# Maturing a Minibinder Against a Dienoyl-CoA Reductase, Mutation by Mutation

The target was 2,4-dienoyl-CoA reductase from commelinid plants, an enzyme that helps break down unsaturated fatty acids. The sequence used may be one domain of it.

Target sequence: MATESPFRADVLKGKAALVTGGGSGICFEIAAQLARHGAHVAIMGRRREVLDKAVAALRSEGLRAVGFQGDVRNQEDAARVLASTVEHFGKLDILVNGAAGNFLASPEDLTPKGFRTGA

The binder was a 64-residue minibinder. The site it was modelled against posed a mixed chemical problem. One part was greasy, with target residues such as F7, L12, I30, L82 and L95 offering surface to cover. Another was the target strand running from D93 to N97, whose backbone could pair with a strand from the binder. Charged target residues, among them R73 and D93, lay close by. A binder had to bury oil, satisfy polar backbone and respect charge, all at once.

Starting binder: NDYEYSSQFVKMVQEYLGDREDFFILTVPLDPTEEEEKKAFRKLYRYIKKVEEEEERKEKEESN

In the starting model, helix 1 of the binder covered the target's L82 and L95, a short strand (F24 to V28) paired with the target strand, and helix 2 lay across the target's F7, L12 and I30. Changes in binding were all predicted, as were the structures; nothing here was measured. Each mutant was built from the current lead, meaning the design with the strongest predicted binding so far, and replaced it only if predicted to bind better.

## 1. F24→W and L44→V

F24 sat in the binder's strand, where its backbone paired with the target's D93 and L95 and its ring lay against the target's I94. L44, on helix 2, touched the target's L34. Binding affinity following F24→W and L44→V was predicted to be about unchanged, so the starting design remained the current lead. W24 kept every contact of F24, while V44 moved its contact to the target's I30. Swapping one greasy side chain for another probably preserved the character of both spots.

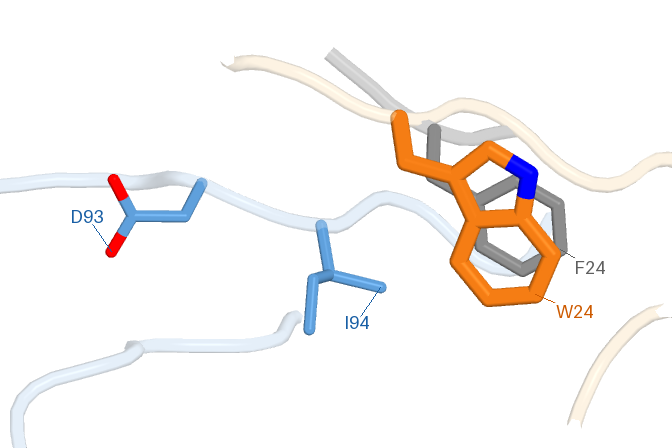
F24→W in close-up, with the old side chain in gray, the new one in orange and target residues D93 and I94 in blue. Throughout, dashed lines are the polar contacts of just the one model drawn; a bond that most other predictions lack is treated as absent in the text.

## 2. L17→V

L17 lay near the end of helix 1 and only grazed the target's L92. With L17→V in place, binding was predicted to rise, and the mutation was carried forward. V17 itself had no lasting contact with the target. The whole binder settled differently in the model, and some contacts disappeared, including the hydrogen bond from the binder's Q8 to the target's Q75. The listed contacts therefore do not explain the gain.

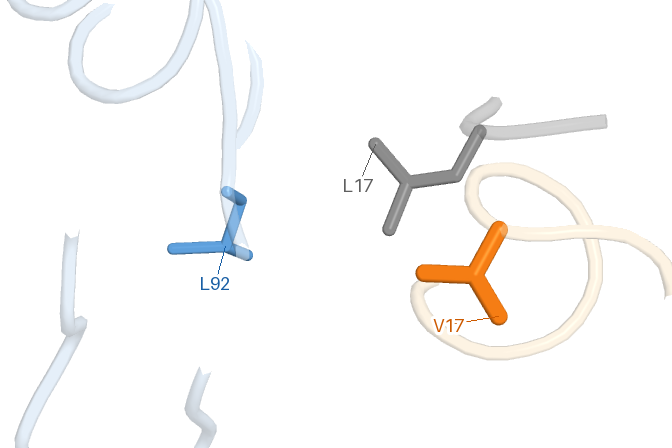
L17→V in close-up, with target residue L92.

## 3. M12→P, V13→I, V28→L and P29→V

M12 and V13 were helix 1 residues facing the target's greasy patch: M12 met A78, A79 and L82, and V13 met L82 and L95. V28, in the binder's strand, touched the target's I26 and C27 and paired with N97 through its backbone. P29, in the next loop, had no steady contact. Binding by the four-mutation variant was predicted to trail that of the current lead, which stayed as it was. P12 lost A78, L28 lost C27, and I13 kept both its partners. Proline tends to disrupt helices, which may have contributed, but the four changes cannot be separated.

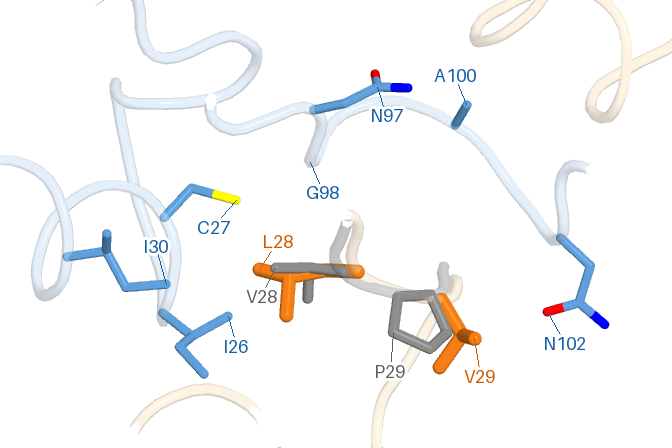
V28→L and P29→V in close-up, with target residues I26, C27, I30, N97, G98, A100 and N102.

## 4. D31→N

D31 sat in the loop between the binder's strand and helix 2, without a steady target contact. The D31→N variant of this binder was predicted to be about equal to the current lead in binding, and the lead kept its aspartate. N31 made no steady contact either. Removing a negative charge here probably mattered little because no target residue was close enough to feel it strongly.

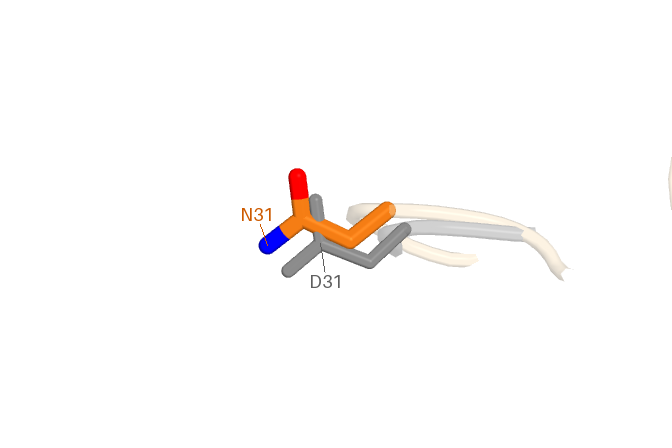
D31→N in close-up, where no target residue is close enough to be drawn.

## 5. Y3→D, F41→Y, I48→F and E55→N

Y3, near the binder's start, and E55, late in helix 2, had no steady target contact. F41 lay against the target's I26, E29 and I30, and I48 against its F7, V11, L12 and H37. Binding affinity following these four mutations was predicted to be higher, and all four were carried forward. F48 kept its partners and added the target's L34, and the side chain of N55 hydrogen-bonded to the backbone of V11. Y41 held its partners more loosely, and D3 still touched nothing. The larger aromatic ring at 48 may have covered more of the greasy pocket, though its share of the gain is unknown.

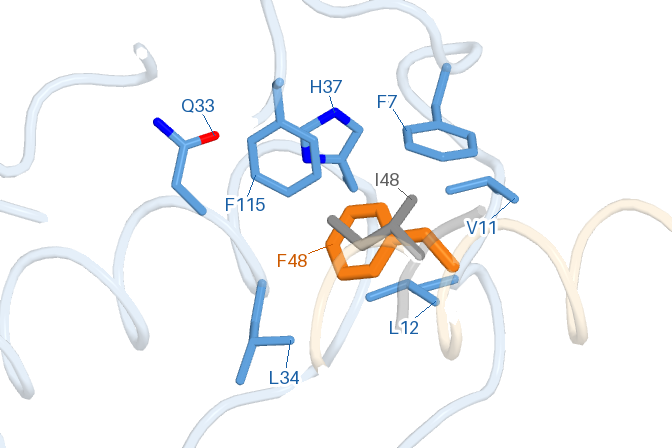
I48→F in close-up, with target residues F7, V11, L12, Q33, L34, H37 and F115.

## 6. R20→F, I25→F and P29→I

R20, in the loop after helix 1, formed a salt bridge with the target's D93 and hydrogen-bonded to the backbone of L92. I25, in the binder's strand, rested on the target's L95, and P29 brushed A99 and N102. With these three mutations in place, binding was predicted to fall, and none was kept. F20 found no steady partner. F25 reached N97 as well as L95, and I29 made only slight contact. Losing the charge pair with D93 is a plausible cost, but the mutant does not isolate it.

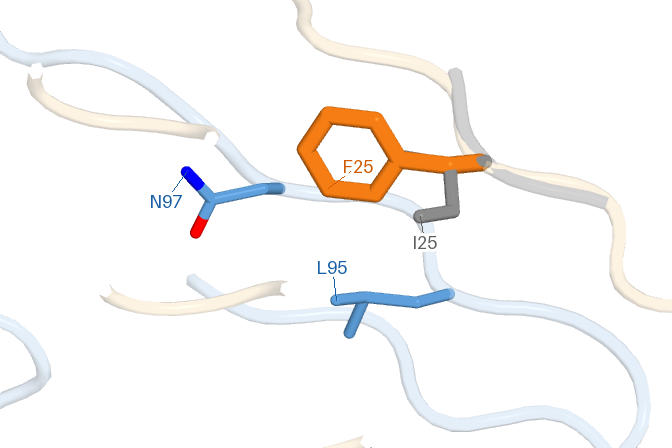
I25→F in close-up, with target residues L95 and N97.

## 7. D2→M, Y16→Q and L30→A

In the current lead, D2 had no steady contact. Y16, on helix 1, covered the target's L82 and V86, while L30, in a loop, lay against A99 and G101. Binding by the triple variant was predicted to surpass that of the current lead, and all three mutations were carried forward. M2 lightly touched the target's A100 and G101, Q16 kept L82 but not V86, and A30 made only slight contact with A99 and N102. Since two of the three side chains gave up contact, the contacts do not account for the gain.

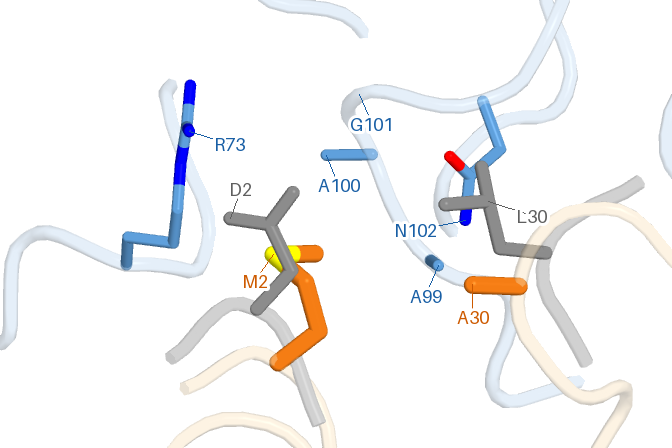
D2→M and L30→A in close-up, with target residues R73, A99, A100, G101 and N102.

## 8. I25→L

I25 pointed from the binder's strand onto the target's L95. The I25→L variant of this binder was predicted to be about as strong as the current lead, which kept its isoleucine. L25 rested on L95 just as I25 had. The two side chains are equally greasy and the same size, a likely reason for the small effect.

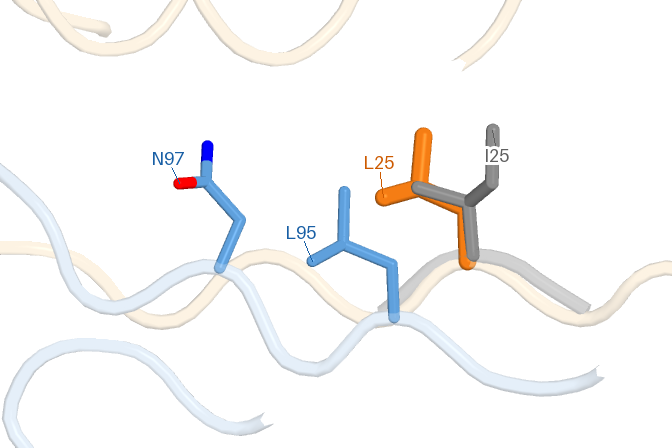
I25→L in close-up, with target residues L95 and N97.

## 9. L26→V, A30→V and N55→Y

L26 paired through its backbone with the target's L95 and N97. A30 lightly touched A99 and N102, and the side chain of N55 hydrogen-bonded to the backbone of V11. Binding affinity following the three mutations was predicted to be lower, so the current lead stood. V26 kept the strand pairing and gained contact with the target's V96, and V30 touched A99 and N102 more firmly. Y55 gave up the hydrogen bond and lay on the target's R8 instead. That lost bond may have counted, but the changes came together.

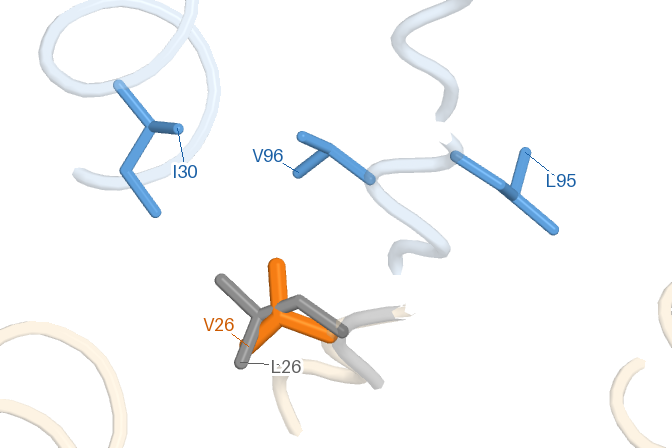
L26→V in close-up, with target residues I30, L95 and V96.

## 10. V28→R and F48→W

V28 touched the target's C27 while its backbone paired with N97. F48 filled a pocket lined by the target's F7, V11, L12, L34, H37 and F115. With V28→R and F48→W in place, binding was predicted to fall steeply, and both were dropped. R28 kept the backbone pairing but now lay against the target's I26 and F103, while W48 lost V11 and gained Q33. Placing a charge against greasy I26 and F103 was probably unfavorable, though the tryptophan may have contributed.

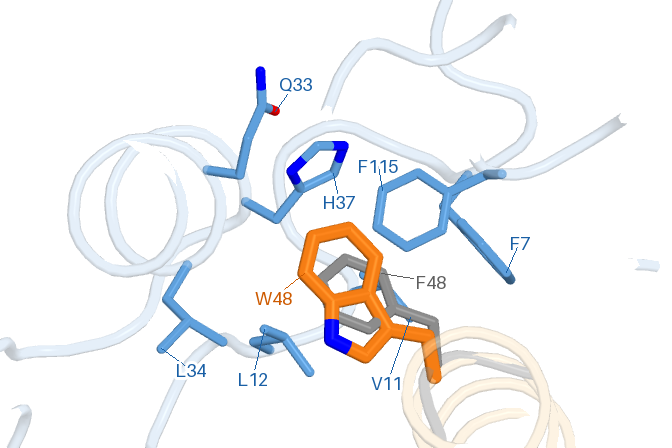
F48→W in close-up, with target residues F7, V11, L12, Q33, L34, H37 and F115.

## 11. V28→S, A40→L, E52→M and N55→M

V28 and N55 held the contacts just described, to C27 and N97 and to the backbone of V11. On helix 2, A40 brushed the target's I26, and E52 lay against F7. Binding by the four-mutation variant was predicted to resemble that of the current lead, which was kept. S28 retained its backbone pairing and extended it to A99. L40 sat firmly on I26, M52 touched F7 and V11, and M55 traded its hydrogen bond for contact with R8 and V11. Added greasy contact on helix 2 may have offset what was lost.

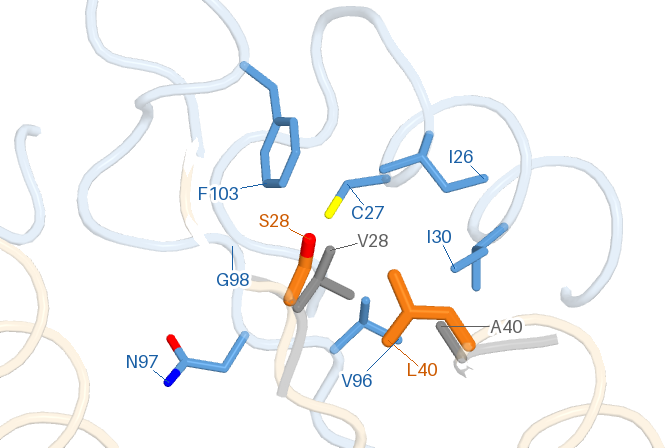
V28→S and A40→L in close-up, with target residues I26, C27, I30, V96, N97, G98 and F103.

## 12. E37→R and Y41→N

Both residues lay on helix 2. E37 rested on the target's I26, while Y41 touched I26 and G114 and hydrogen-bonded to E29. The E37→R, Y41→N variant of this binder was predicted to be roughly level with the current lead, and neither mutation was adopted. R37 formed a salt bridge with the target's E29, whereas N41 had no steady contact. The new pairing of opposite charges may have made up for the lost tyrosine.

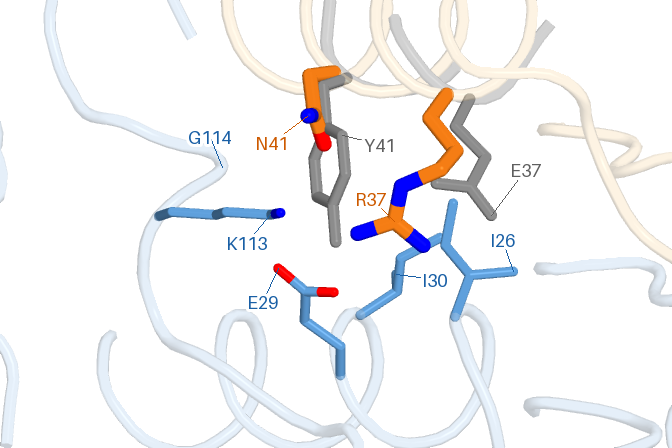
E37→R and Y41→N in close-up, with target residues I26, E29, I30, K113 and G114.

## 13. M2→F, V10→Y and F24→I

M2 lightly touched the target's A100 and G101, V10 on helix 1 sat against N97, and F24 paired its backbone with D93 and L95. Binding affinity following this trio was predicted to be lower, and the current lead was unchanged. I24 kept the pairing and added I94, but F2 only skimmed S106 and Y10 swung to P112. The binder also shifted in the model, and its F9 lost the target's L18 and T20. The bulkier side chains at 2 and 10 may have fitted poorly, but no single change can be blamed.

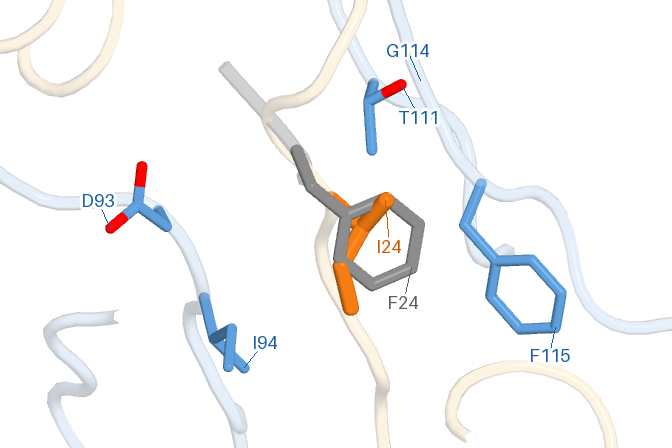
F24→I in close-up, with target residues D93, I94, T111, G114 and F115.

## 14. Q8→R and T27→D

Q8, on helix 1, hydrogen-bonded to the target's Q75. T27, in the binder's strand, only grazed N97. With Q8→R and T27→D in place, binding was predicted to rise, and both were carried forward. The side chain of R8 hydrogen-bonded to the backbone of the target's R73 and lay along Q75, while D27 formed a hydrogen bond with N97. Better-matched polar contacts are a reasonable explanation, with the credit shared between the two.

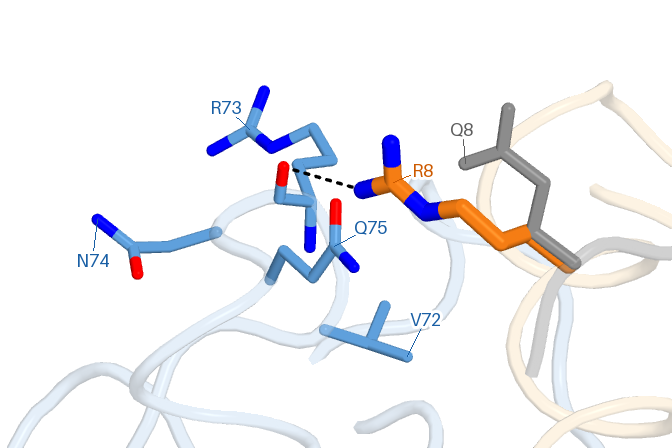
Q8→R in close-up, with target residues V72, R73, N74 and Q75.

## 15. F9→L, V10→F and N55→A

F9, on helix 1, reached the target's L18, T20, V72, A78, L82 and L95. V10 sat against N97, and N55 bonded to the backbone of V11. Binding by the F9→L, V10→F, N55→A variant was predicted to trail that of the current lead by a wide margin, and nothing was kept. L9 touched only L95, and neither F10 nor A55 had a steady partner. Losing the broad greasy contact of the phenylalanine at 9 probably hurt, although the other two losses came with it.

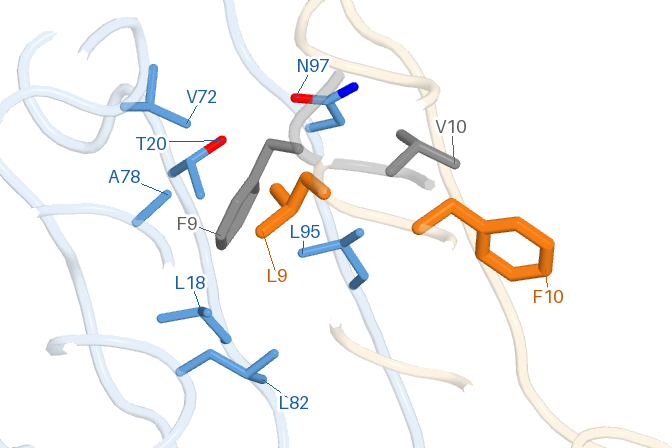
F9→L and V10→F in close-up, with target residues L18, T20, V72, A78, L82, L95 and N97.

## 16. V28→E

V28 touched the target's C27, and its backbone paired with N97 and A99. The V28→E variant of this binder was predicted to be far weaker than the current lead, so the valine stayed. E28 kept both backbone pairings but lay against the target's I26. Because this mutation stood alone, the predicted loss traces to position 28, and the likely reason is a negative charge set against a greasy surface.

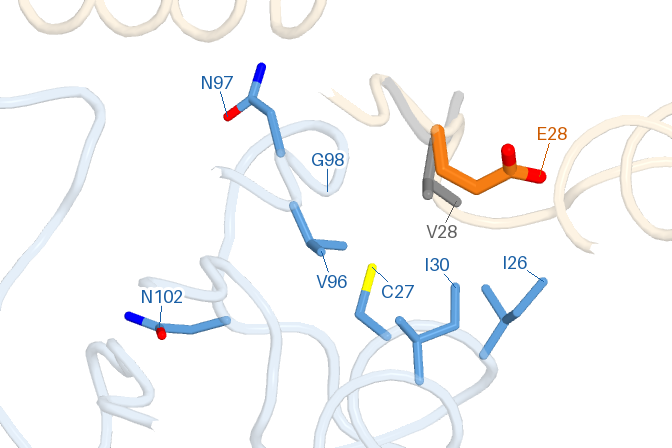
V28→E in close-up, with target residues I26, C27, I30, V96, N97, G98 and N102.

## 17. M2→P, D27→T and Y45→R

M2 now rested on the target's N97 and A99, D27 hydrogen-bonded to N97, and Y45 on helix 2 lay against F7. Binding affinity following these mutations was predicted to be lower, and the current lead held. P2 had no steady contact, T27 only grazed N97, and R45 left F7 for F115. The binder's R8 also lost its contacts with R73 and Q75. Each replacement gave up something, so the loss cannot be assigned.

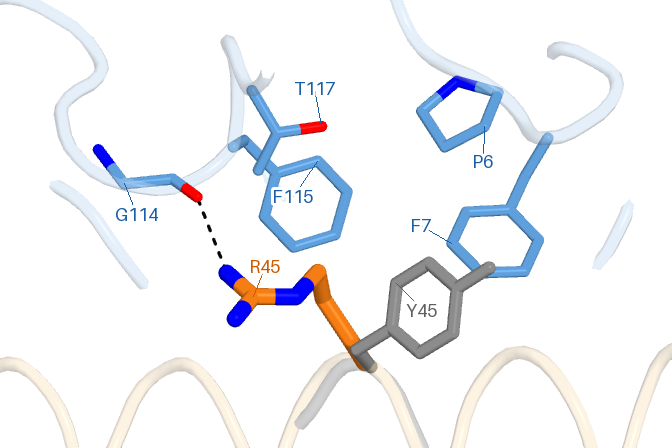
Y45→R in close-up, with target residues P6, F7, G114, F115 and T117.

## 18. F9→P, V28→S, V51→K and N55→D

F9 and V28 held the contacts described above, V51 on helix 2 covered the target's V11, L12 and K15, and N55 bonded to the backbone of V11. With all four mutations in place, binding was predicted to drop sharply, and the current lead was retained. P9 kept only V72, S28 lost C27 and the pairing with A99, and K51 sat near the target's K15. D55 did form a salt bridge with R8. Two positive charges near each other at 51 and K15 would be expected to repel, but the lost phenylalanine is an equally plausible cause.

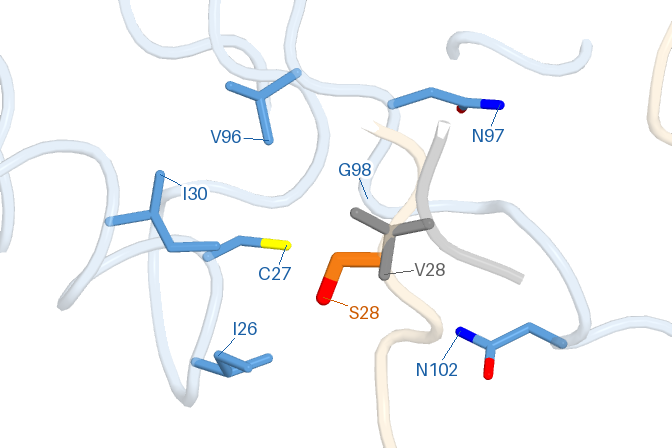
V28→S in close-up, with target residues I26, C27, I30, V96, N97, G98 and N102.

## 19. F23→N, D27→N, K49→S and E52→Y

F23, in the loop before the binder's strand, covered the target's L92, D93, I94 and L95. D27 hydrogen-bonded to N97, and K49 and E52 both lay against F7. Binding by the four-mutation variant was predicted to trail that of the current lead, and no mutation was adopted. N23 only grazed L92 and D93, N27 kept its hydrogen bond, S49 stayed on F7, and Y52 touched F7 and V11 slightly. Replacing a large greasy ring with a small polar group at 23 is the likeliest cost, though not an isolated one.

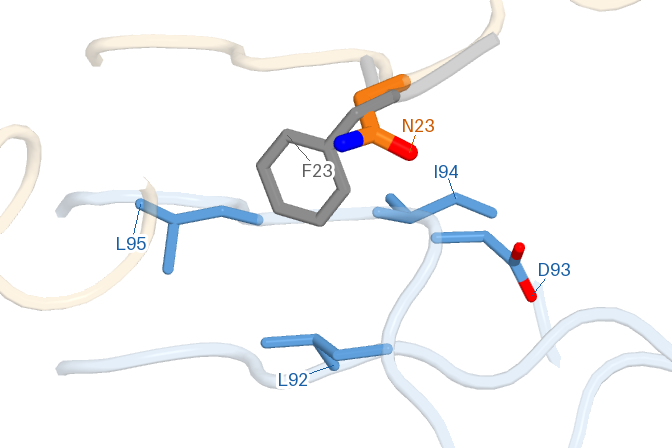
F23→N in close-up, with target residues L92, D93, I94 and L95.

## The final design

The strongest design by prediction was the one that emerged from the Q8→R, T27→D mutant. It carried D2→M, Y3→D, Q8→R, Y16→Q, L17→V, T27→D, L30→A, F41→Y, I48→F and E55→N, and was predicted to bind far better than the starting design.

Final binder: NMDEYSSRFVKMVQEQVGDREDFFILDVPADPTEEEEKKAYRKLYRYFKKVEEENERKEKEESN

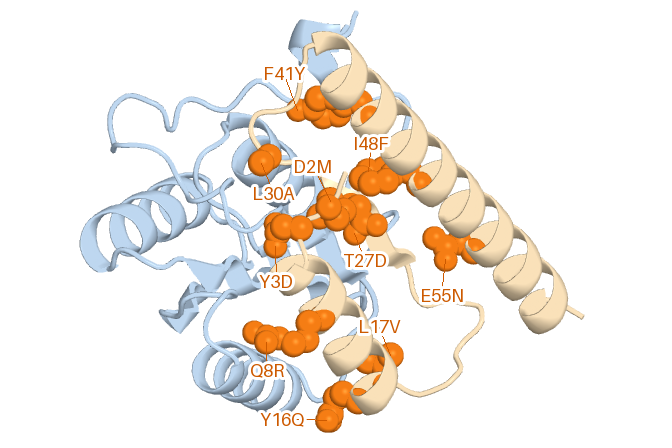
The whole final complex, with the target in pale blue, the binder in pale orange and the side chains that differ from the start as orange spheres.

## What this target wants from a binder

The predictions favored a greasy helix 1 face. Phenylalanine at 9 had the broadest reach, and both mutants that replaced it were predicted to be far weaker, always alongside other changes. On helix 2, phenylalanine at 48 arrived with a gain and filled the pocket around the target's F7, L12 and L34; tryptophan there appeared only in a losing pair.

In the binder's strand, the backbone pairing with target residues 93 to 99 survived most mutations, so side chains made much of the difference. Position 28 favored a small, uncharged residue: glutamate alone was predicted to be very costly, arginine fell with a partner, and serine gave mixed results in groups. Position 25 accepted isoleucine or leucine equally.

Polar side chains were favored where they had a partner: arginine at 20 for the target's D93, arginine at 8 for the R73 backbone, aspartate at 27 for N97, and asparagine at 55 for the V11 backbone. The evidence for each came from grouped mutations, and methionine at 55 was tolerated in one group.

What to avoid, on these predictions, is charge against the greasy surface near I26, and probably the loss of large rings at 9 and 23. Contact alone was an imperfect guide, since L17→V was predicted to help without touching the target.